Student: The target is the AMP-binding protein from Pseudomonas aeruginosa.

Target sequence: AAGVHGEIELSYRELNRRANVLAHRLRAEGVGPDVPVGIAMQRSPELVVALLAALKAGGAYVPMDPSYPAERLAFLAEDSGIGLLLTQTFLQDELPFNAQLTNLCLDDPSLF

Starting minibinder: SDKELVEILIPLLAEIDPKPSEKQLEKIMKAIVFFIKFEGDEEFDIEEIARLLAERFPGYSEKEFLREFKKVLANQ

Here is the predicted structure of the unmutated complex.
Amino acid sequence: AAGVHGEIELSYRELNRRANVLAHRLRAEGVGPDVPVGIAMQRSPELVVALLAALKAGGAYVPMDPSYPAERLAFLAEDSGIGLLLTQTFLQDELPFNAQLTNLCLDDPSLF
Amino acid sequence: SDKELVEILIPLLAEIDPKPSEKQLEKIMKAIVFFIKFEGDEEFDIEEIARLLAERFPGYSEKEFLREFKKVLANQ
């Protein structure tokens, strides 16, 4: 139906558009088959965008469940060797500080 | 809703690679598992998700997706 198609189609198109923009940004940051990106997000439209973008860019990503203790998240980041993290602004304060780790907060509309 | 997000995610994953290799399929399944494991207020039906996947990835059956899904979940 037109109404259902309209609502679903808009979210589908907008999430895909954002995923394409982010995928280009990830490649510009060096993400690819051998260079993973970390993903630490709550379930949300942003997580859909992050997963799609990582796969579009080359498929190497490290899932980092934000419900894990901070020490476990720090270990995952160190063990995986990521240099880039896709996250959300409100989660940044709960993540380990690492001067080498670049954060992209997908709730920031200026990214898109 | 979270169910609507899965219904958007799966077709978009298929658009990236509609005939994924075994290695790429594992990445796709891992992404779906990552997305759904945060569900606390309404559990996702993995049989329904496998059915949706089979609709979008015609080279794999619902049973094959369900088996892969269970394998990925067991390794968490």

Tutor: All structures and binding effects here are computed predictions that await testing by experiment.

Student: The first trial changes the starting binder by I8→F, L12→V, E15→D and E39→D. Is this variant expected to keep, gain or lose binding?

Tutor: Likely to lose a great deal. The binder's I8, L12 and E15 gather around target Y12 from the first helix, with E15 supplying a hydrogen bond, while loop residue E39 only grazes the target. Reshaping that cluster may spoil the fit, but the variant has no reliable bound model to check. The starting design remains the incumbent, the best so far, on which each trial builds.

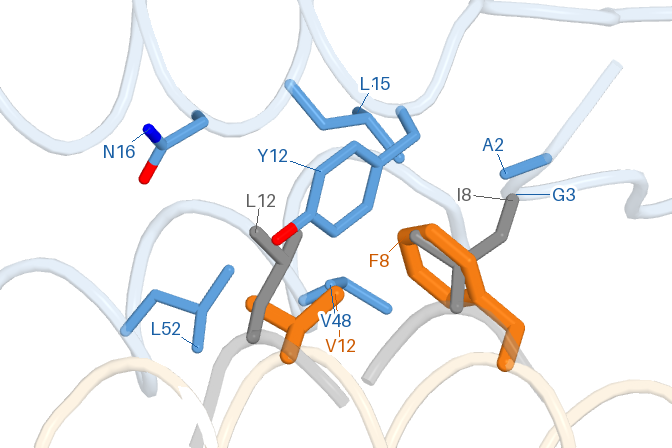
I8→F and L12→V near target Y12, L15 and L52, with old side chains gray, new ones orange and target residues blue. These views use one predicted model apiece and draw its polar contacts as dashes; the text follows the consensus of the predictions, so the two can differ.

Student: Tell me plainly whether K30→E, A31→P, F34→D and F38→H help or harm binding.

Tutor: They harm predicted binding severely, leaving no trustworthy pose. Binder F34, on the second helix, normally lies against target I39, L47, L51 and P63. Aspartate suits that oily patch poorly, and proline at 31 could distort the helix, though neither is tested alone.

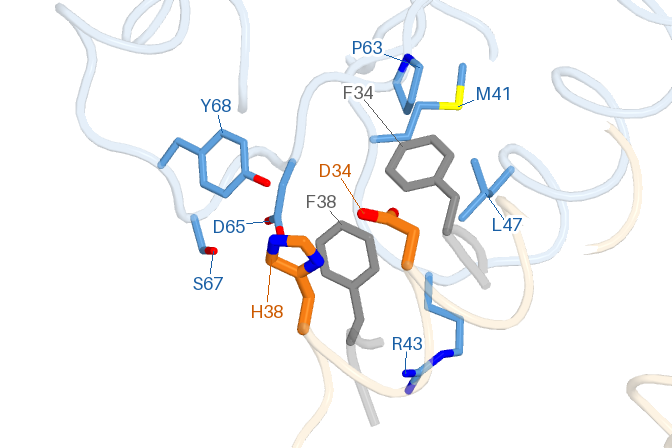
F38→H and F34→D near target R43, L47, P63 and D65, with the variant laid onto the earlier pose.

Student: Characterise the effect of L13→I with F34→W.

Tutor: Strongly unfavourable: modelled binding suffers. Binder residue 13 shifts from target L52 to L55, while tryptophan keeps phenylalanine's partners and adds target Y61. These contacts don't explain so large a loss.

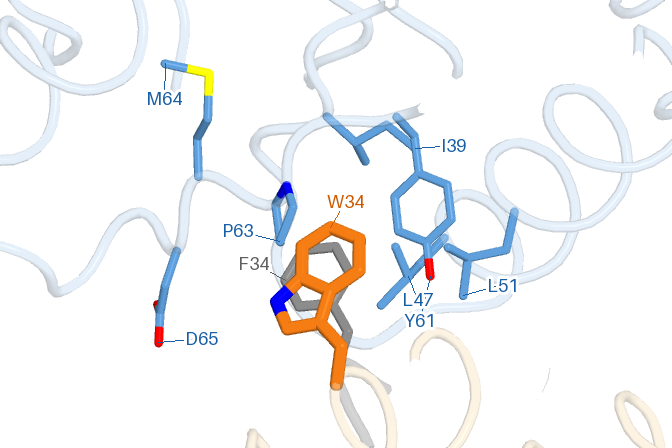
F34→W among target I39, L47, L51, Y61 and P63.

Student: Would L5→N and E15→V likely compromise the binder's hold?

Tutor: Yes, probably badly. In the incumbent, L5 rests on target S44, P45 and V48. Asparagine is more polar, and valine cannot reproduce E15's hydrogen bond to target Y12. Either could matter, but the variant cannot be placed with confidence.

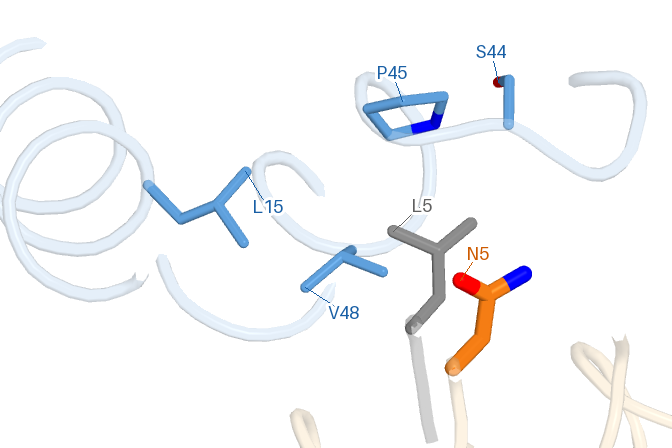
L5→N beside target S44, P45 and V48.

Student: Should L5→I, L9→M, F35→L and E39→Y keep, gain or lose binding?

Tutor: They are likely to lose much of it. Binder I5 retains only target V48, and L35 gives up phenylalanine's contacts with target V48 and R43, including a backbone hydrogen bond. Binder M9 reaches target L51, and Y39 bonds to the backbone of target S44, but these gains apparently cannot compensate.

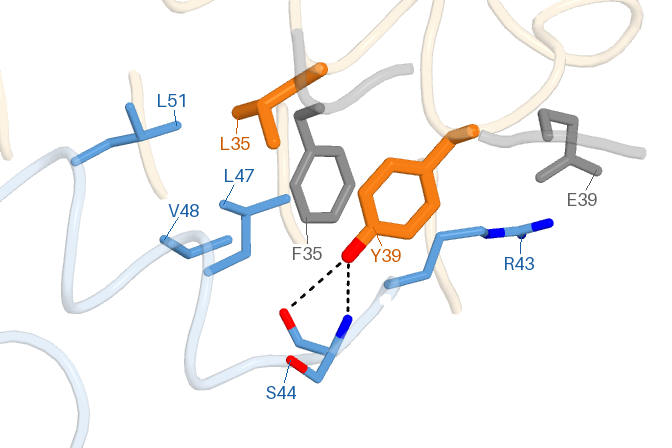
F35→L and E39→Y near target R43, S44, L47 and V48.

Student: Do L5→R and K37→N help or harm?

Tutor: They do great harm in the prediction. Arginine still meets target S44 and P45 but loses V48, while binder residue 37 stays at the margin either way. That suggests leucine's nonpolar contact with target V48 is valuable.

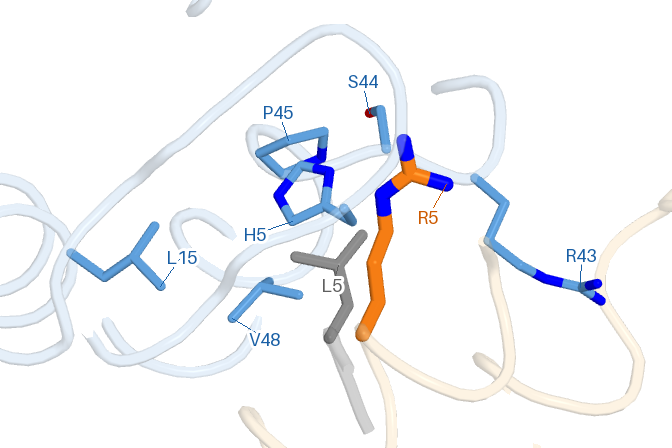
L5→R near target S44, P45 and V48.

Student: How would you characterise L5→I, E15→D, A31→I and K37→R?

Tutor: Very unfavourable for computed binding, with no dependable pose. The binder's small A31 sits against target L51 and Y61, where branched isoleucine might crowd the interface. Positions 5 and 15 also carry contacts, so the cause remains uncertain.

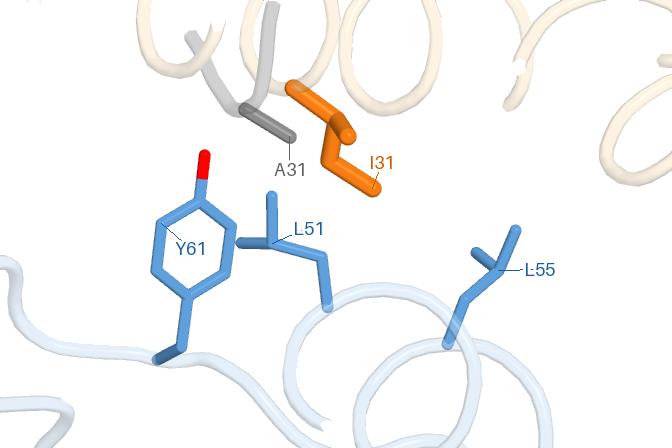
A31→I beside target L51, L55 and Y61.

Student: Would K27→R and F34→I likely weaken the hold?

Tutor: Unlikely; the hold would probably tighten. Binder K27, on the second helix, scarcely reaches the target, whereas arginine lies against target L55 and hydrogen-bonds to the backbone of G59. Binder I34 keeps target L51 and P63, trading I39 and L47 for Y61, and binder E39 gains a backbone hydrogen bond with target R43. Arginine's reach, a more compact hydrophobe at 34, or both may be responsible. This becomes the incumbent.

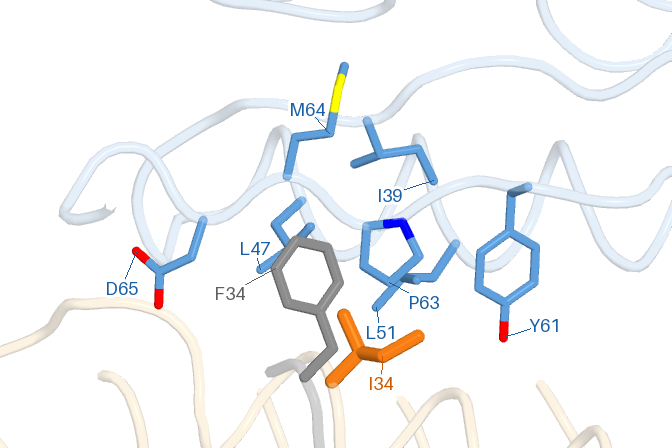
F34→I among target I39, L47, L51, Y61 and P63.

Student: Is a variant with I16→L and I34→Q expected to keep, gain or lose binding?

Tutor: Likely to lose it heavily. Binder L16 adds target L55 to its contact with K56, but Q34 only skims the patch that isoleucine covers, and several first-helix contacts disappear. A polar amide is plausibly a poor match for that hydrophobic surface.

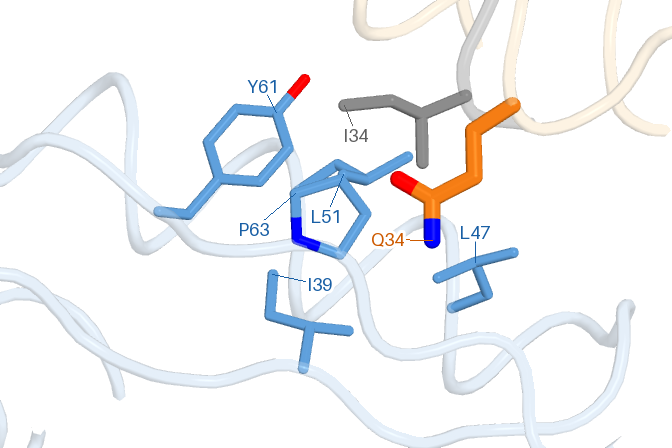
I34→Q near target L51, Y61 and P63.

Student: Tell me whether S1→M, L5→M, L12→I and K30→D help or harm.

Tutor: They are predicted to harm binding greatly. Binder M5 loses target S44, and binder P11 leaves target Y12. Binder residue 12 keeps its partners, while 1 and 30 hardly engage before or after. Such modest shifts don't clearly account for the drop.

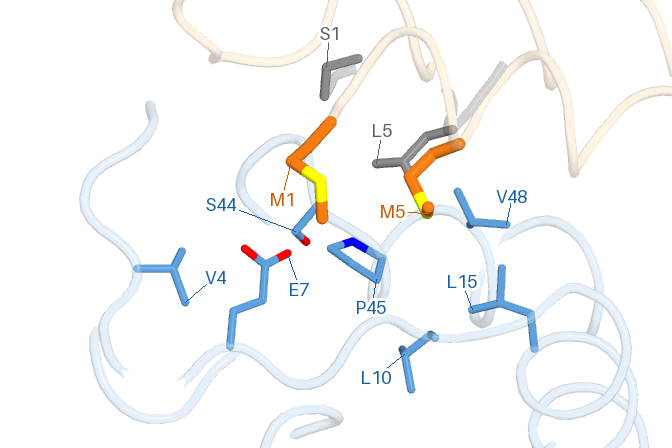
L5→M and S1→M, with target S44, P45 and V48.

Student: Characterise the effect of E4→F and E15→D.

Tutor: Unfavourable: expected binding falls. Binder F4 finds new contacts with target L15 and V48, but D15 loses the hydrogen bond to target Y12, probably because aspartate is shorter than glutamate. The salt bridge from binder D2 to target R43 also goes.

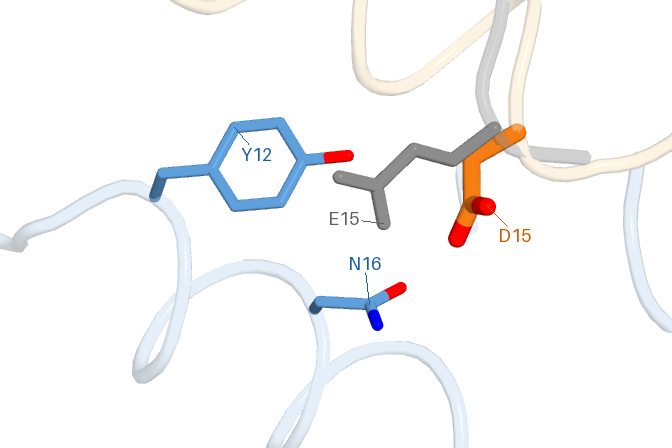
E15→D beside target Y12 and N16.

Student: Would R27→N, F35→W, F38→Y and E39→W compromise the hold?

Tutor: Yes, likely by a wide margin. Binder N27 loses target L55 and G59, W35 loses target R43 and L47, and D2 again loses its salt bridge. Binder Y38 hydrogen-bonds to target D65 and W39 finds new packing, but the added bulk may unsettle the fit around target R43.

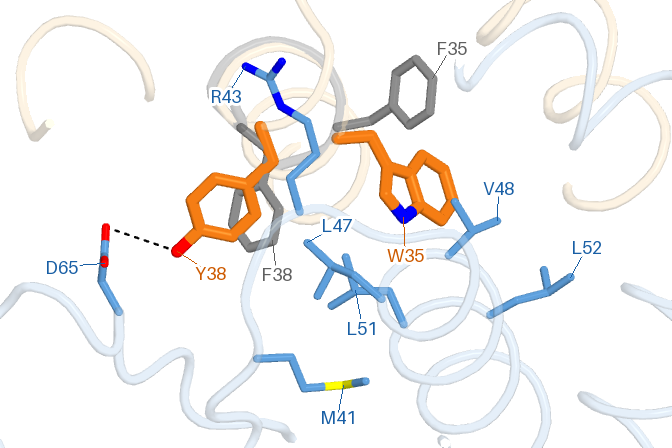
F38→Y and F35→W near target R43, L47, L51 and D65, with the old binder laid onto the new pose.

Student: Should V6→L, F38→M, E39→P and E47→K keep, gain or lose binding?

Tutor: They are likely to gain binding. In the binder's loop, M38 keeps the backbone hydrogen bond to target R43 and still touches L47, P63 and D65. Binder P39 rests on target D65 and P66, replacing a glutamate whose negative charge lies near D65. Less repulsion and a stiffer loop may help, although no change is isolated. Binder positions 6 and 47 make no lasting contact. All four changes enter the incumbent.

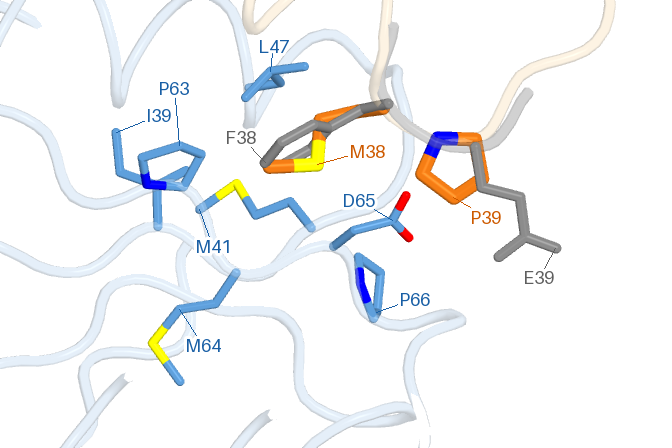
F38→M and E39→P near target L47, P63, D65 and P66.

Student: Plainly, do L13→F and M38→E help or harm?

Tutor: They harm modelled binding sharply. Binder F13 adds target L55, although binder R27 loses it. Binder E38 forms a salt bridge with target R43, but gives up methionine's packing and brings negative charge close to target D65. That exchange may cost more than the bridge returns.

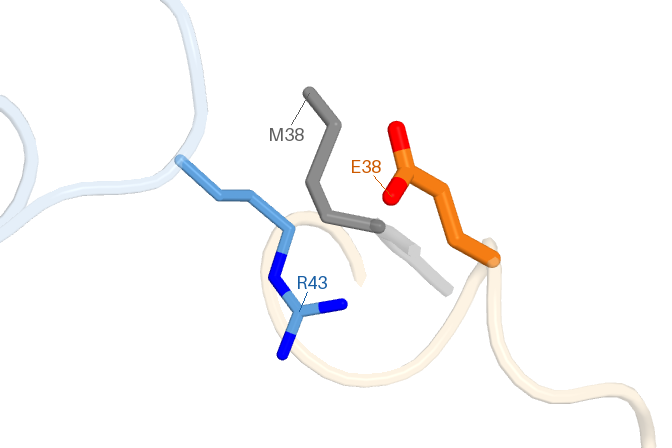
M38→E beside target R43, with the old binder laid onto the new pose.

Student: What is the effect of E7→Q and A31→G?

Tutor: Neutral: predicted binding is about the same. Binder residue 7 has no steady partner either way, and glycine largely gives up alanine's contact with target L51 and Y61. That methyl group seems dispensable. The incumbent stays.

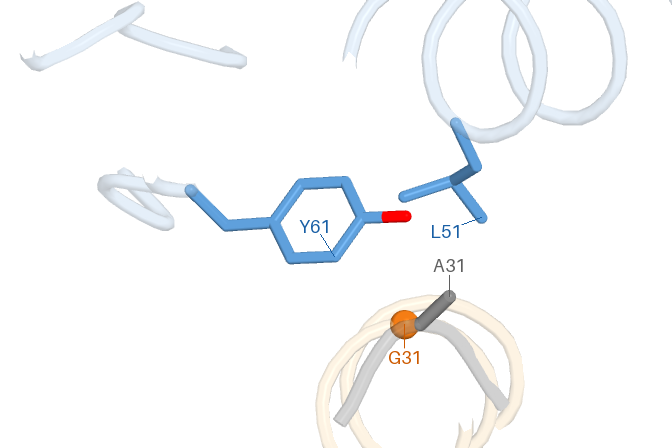
A31→G beside target L51 and Y61.

Student: Would P11→V and I16→E loosen the hold?

Tutor: Unlikely; it probably stays much the same. Binder V11 touches target Y12 as proline does. Binder E16 keeps target L55 and K56 and adds a salt bridge to the latter, perhaps offset by the cost of shedding water. Neither change is kept.

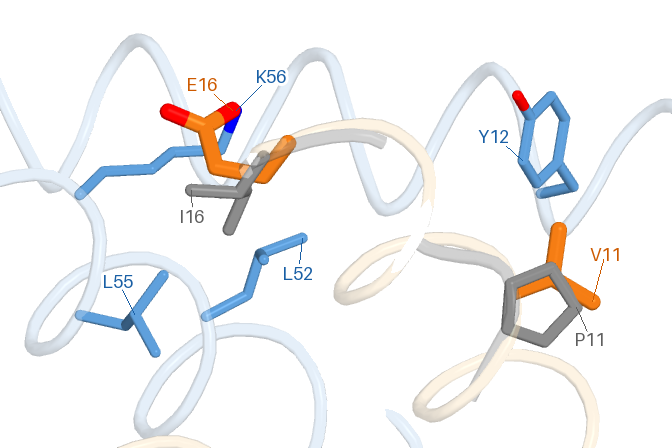
I16→E and P11→V near target Y12, L55 and K56.

Student: Are D17→Y and K30→E expected to keep, gain or lose binding?

Tutor: Likely to keep it. Binder loop residue 17 newly reaches target L55, and residue 30 still touches target Y61. Binder R27 and A31 lose some contacts, possibly cancelling the gain. The incumbent is unchanged.

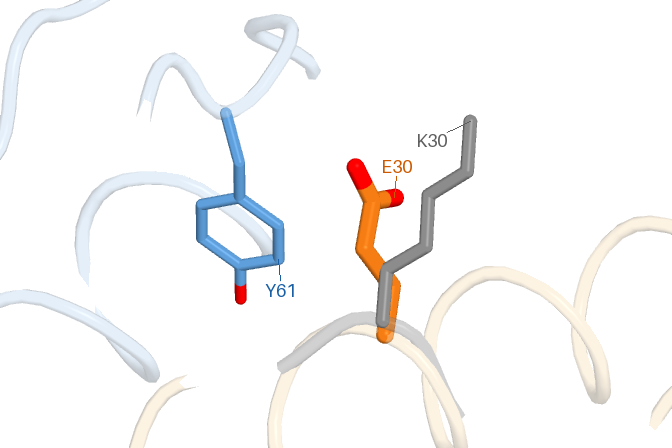
K30→E beside target Y61.

Student: Which design comes out best overall?

Tutor: The one carrying V6→L, K27→R, F34→I, F38→M, E39→P and E47→K. It is predicted to bind better than the start, and its interface is modelled with confidence.

Final sequence: SDKELLEILIPLLAEIDPKPSEKQLERIMKAIVIFIKMPGDEEFDIKEIARLLAERFPGYSEKEFLREFKKVLANQ

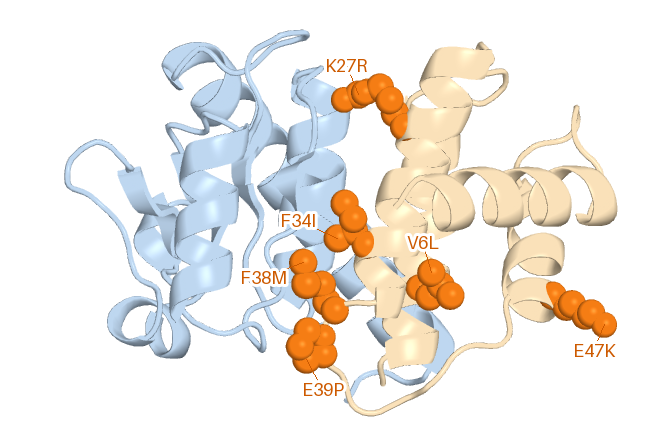
The final complex, with the target pale blue, the binder pale orange and side chains that differ from the start as orange spheres.

Student: What does this target want from a binder?

Tutor: The predictions favour two helices covering target L47, V48, L51, L52 and L55 with nonpolar side chains, with polar contacts around the edge. Because the changes come in groups, preferences at single positions are inferences.

On the binder's first helix, they favour keeping leucines at 5, 9, 12 and 13, D2 paired with target R43, and I8 and the long, hydrogen-bonding E15 against target Y12. On the second, they favour arginine at 27 reaching the target backbone, a small residue at 31, a compact hydrophobe at 34 and phenylalanine at 35. In the loop, uncharged M38 and P39 sit beside target D65 while their backbone engages target R43. Binder positions 7, 11, 16 and 17 appear more tolerant.

Disfavoured designs include those with polar residues at binder positions 5 or 34, tryptophan at 34 or 35, proline or isoleucine at 31, a shorter side chain at 15, or glutamate at 38 near target D65. An extra contact or salt bridge is no guarantee of better predicted binding, especially when existing packing is lost.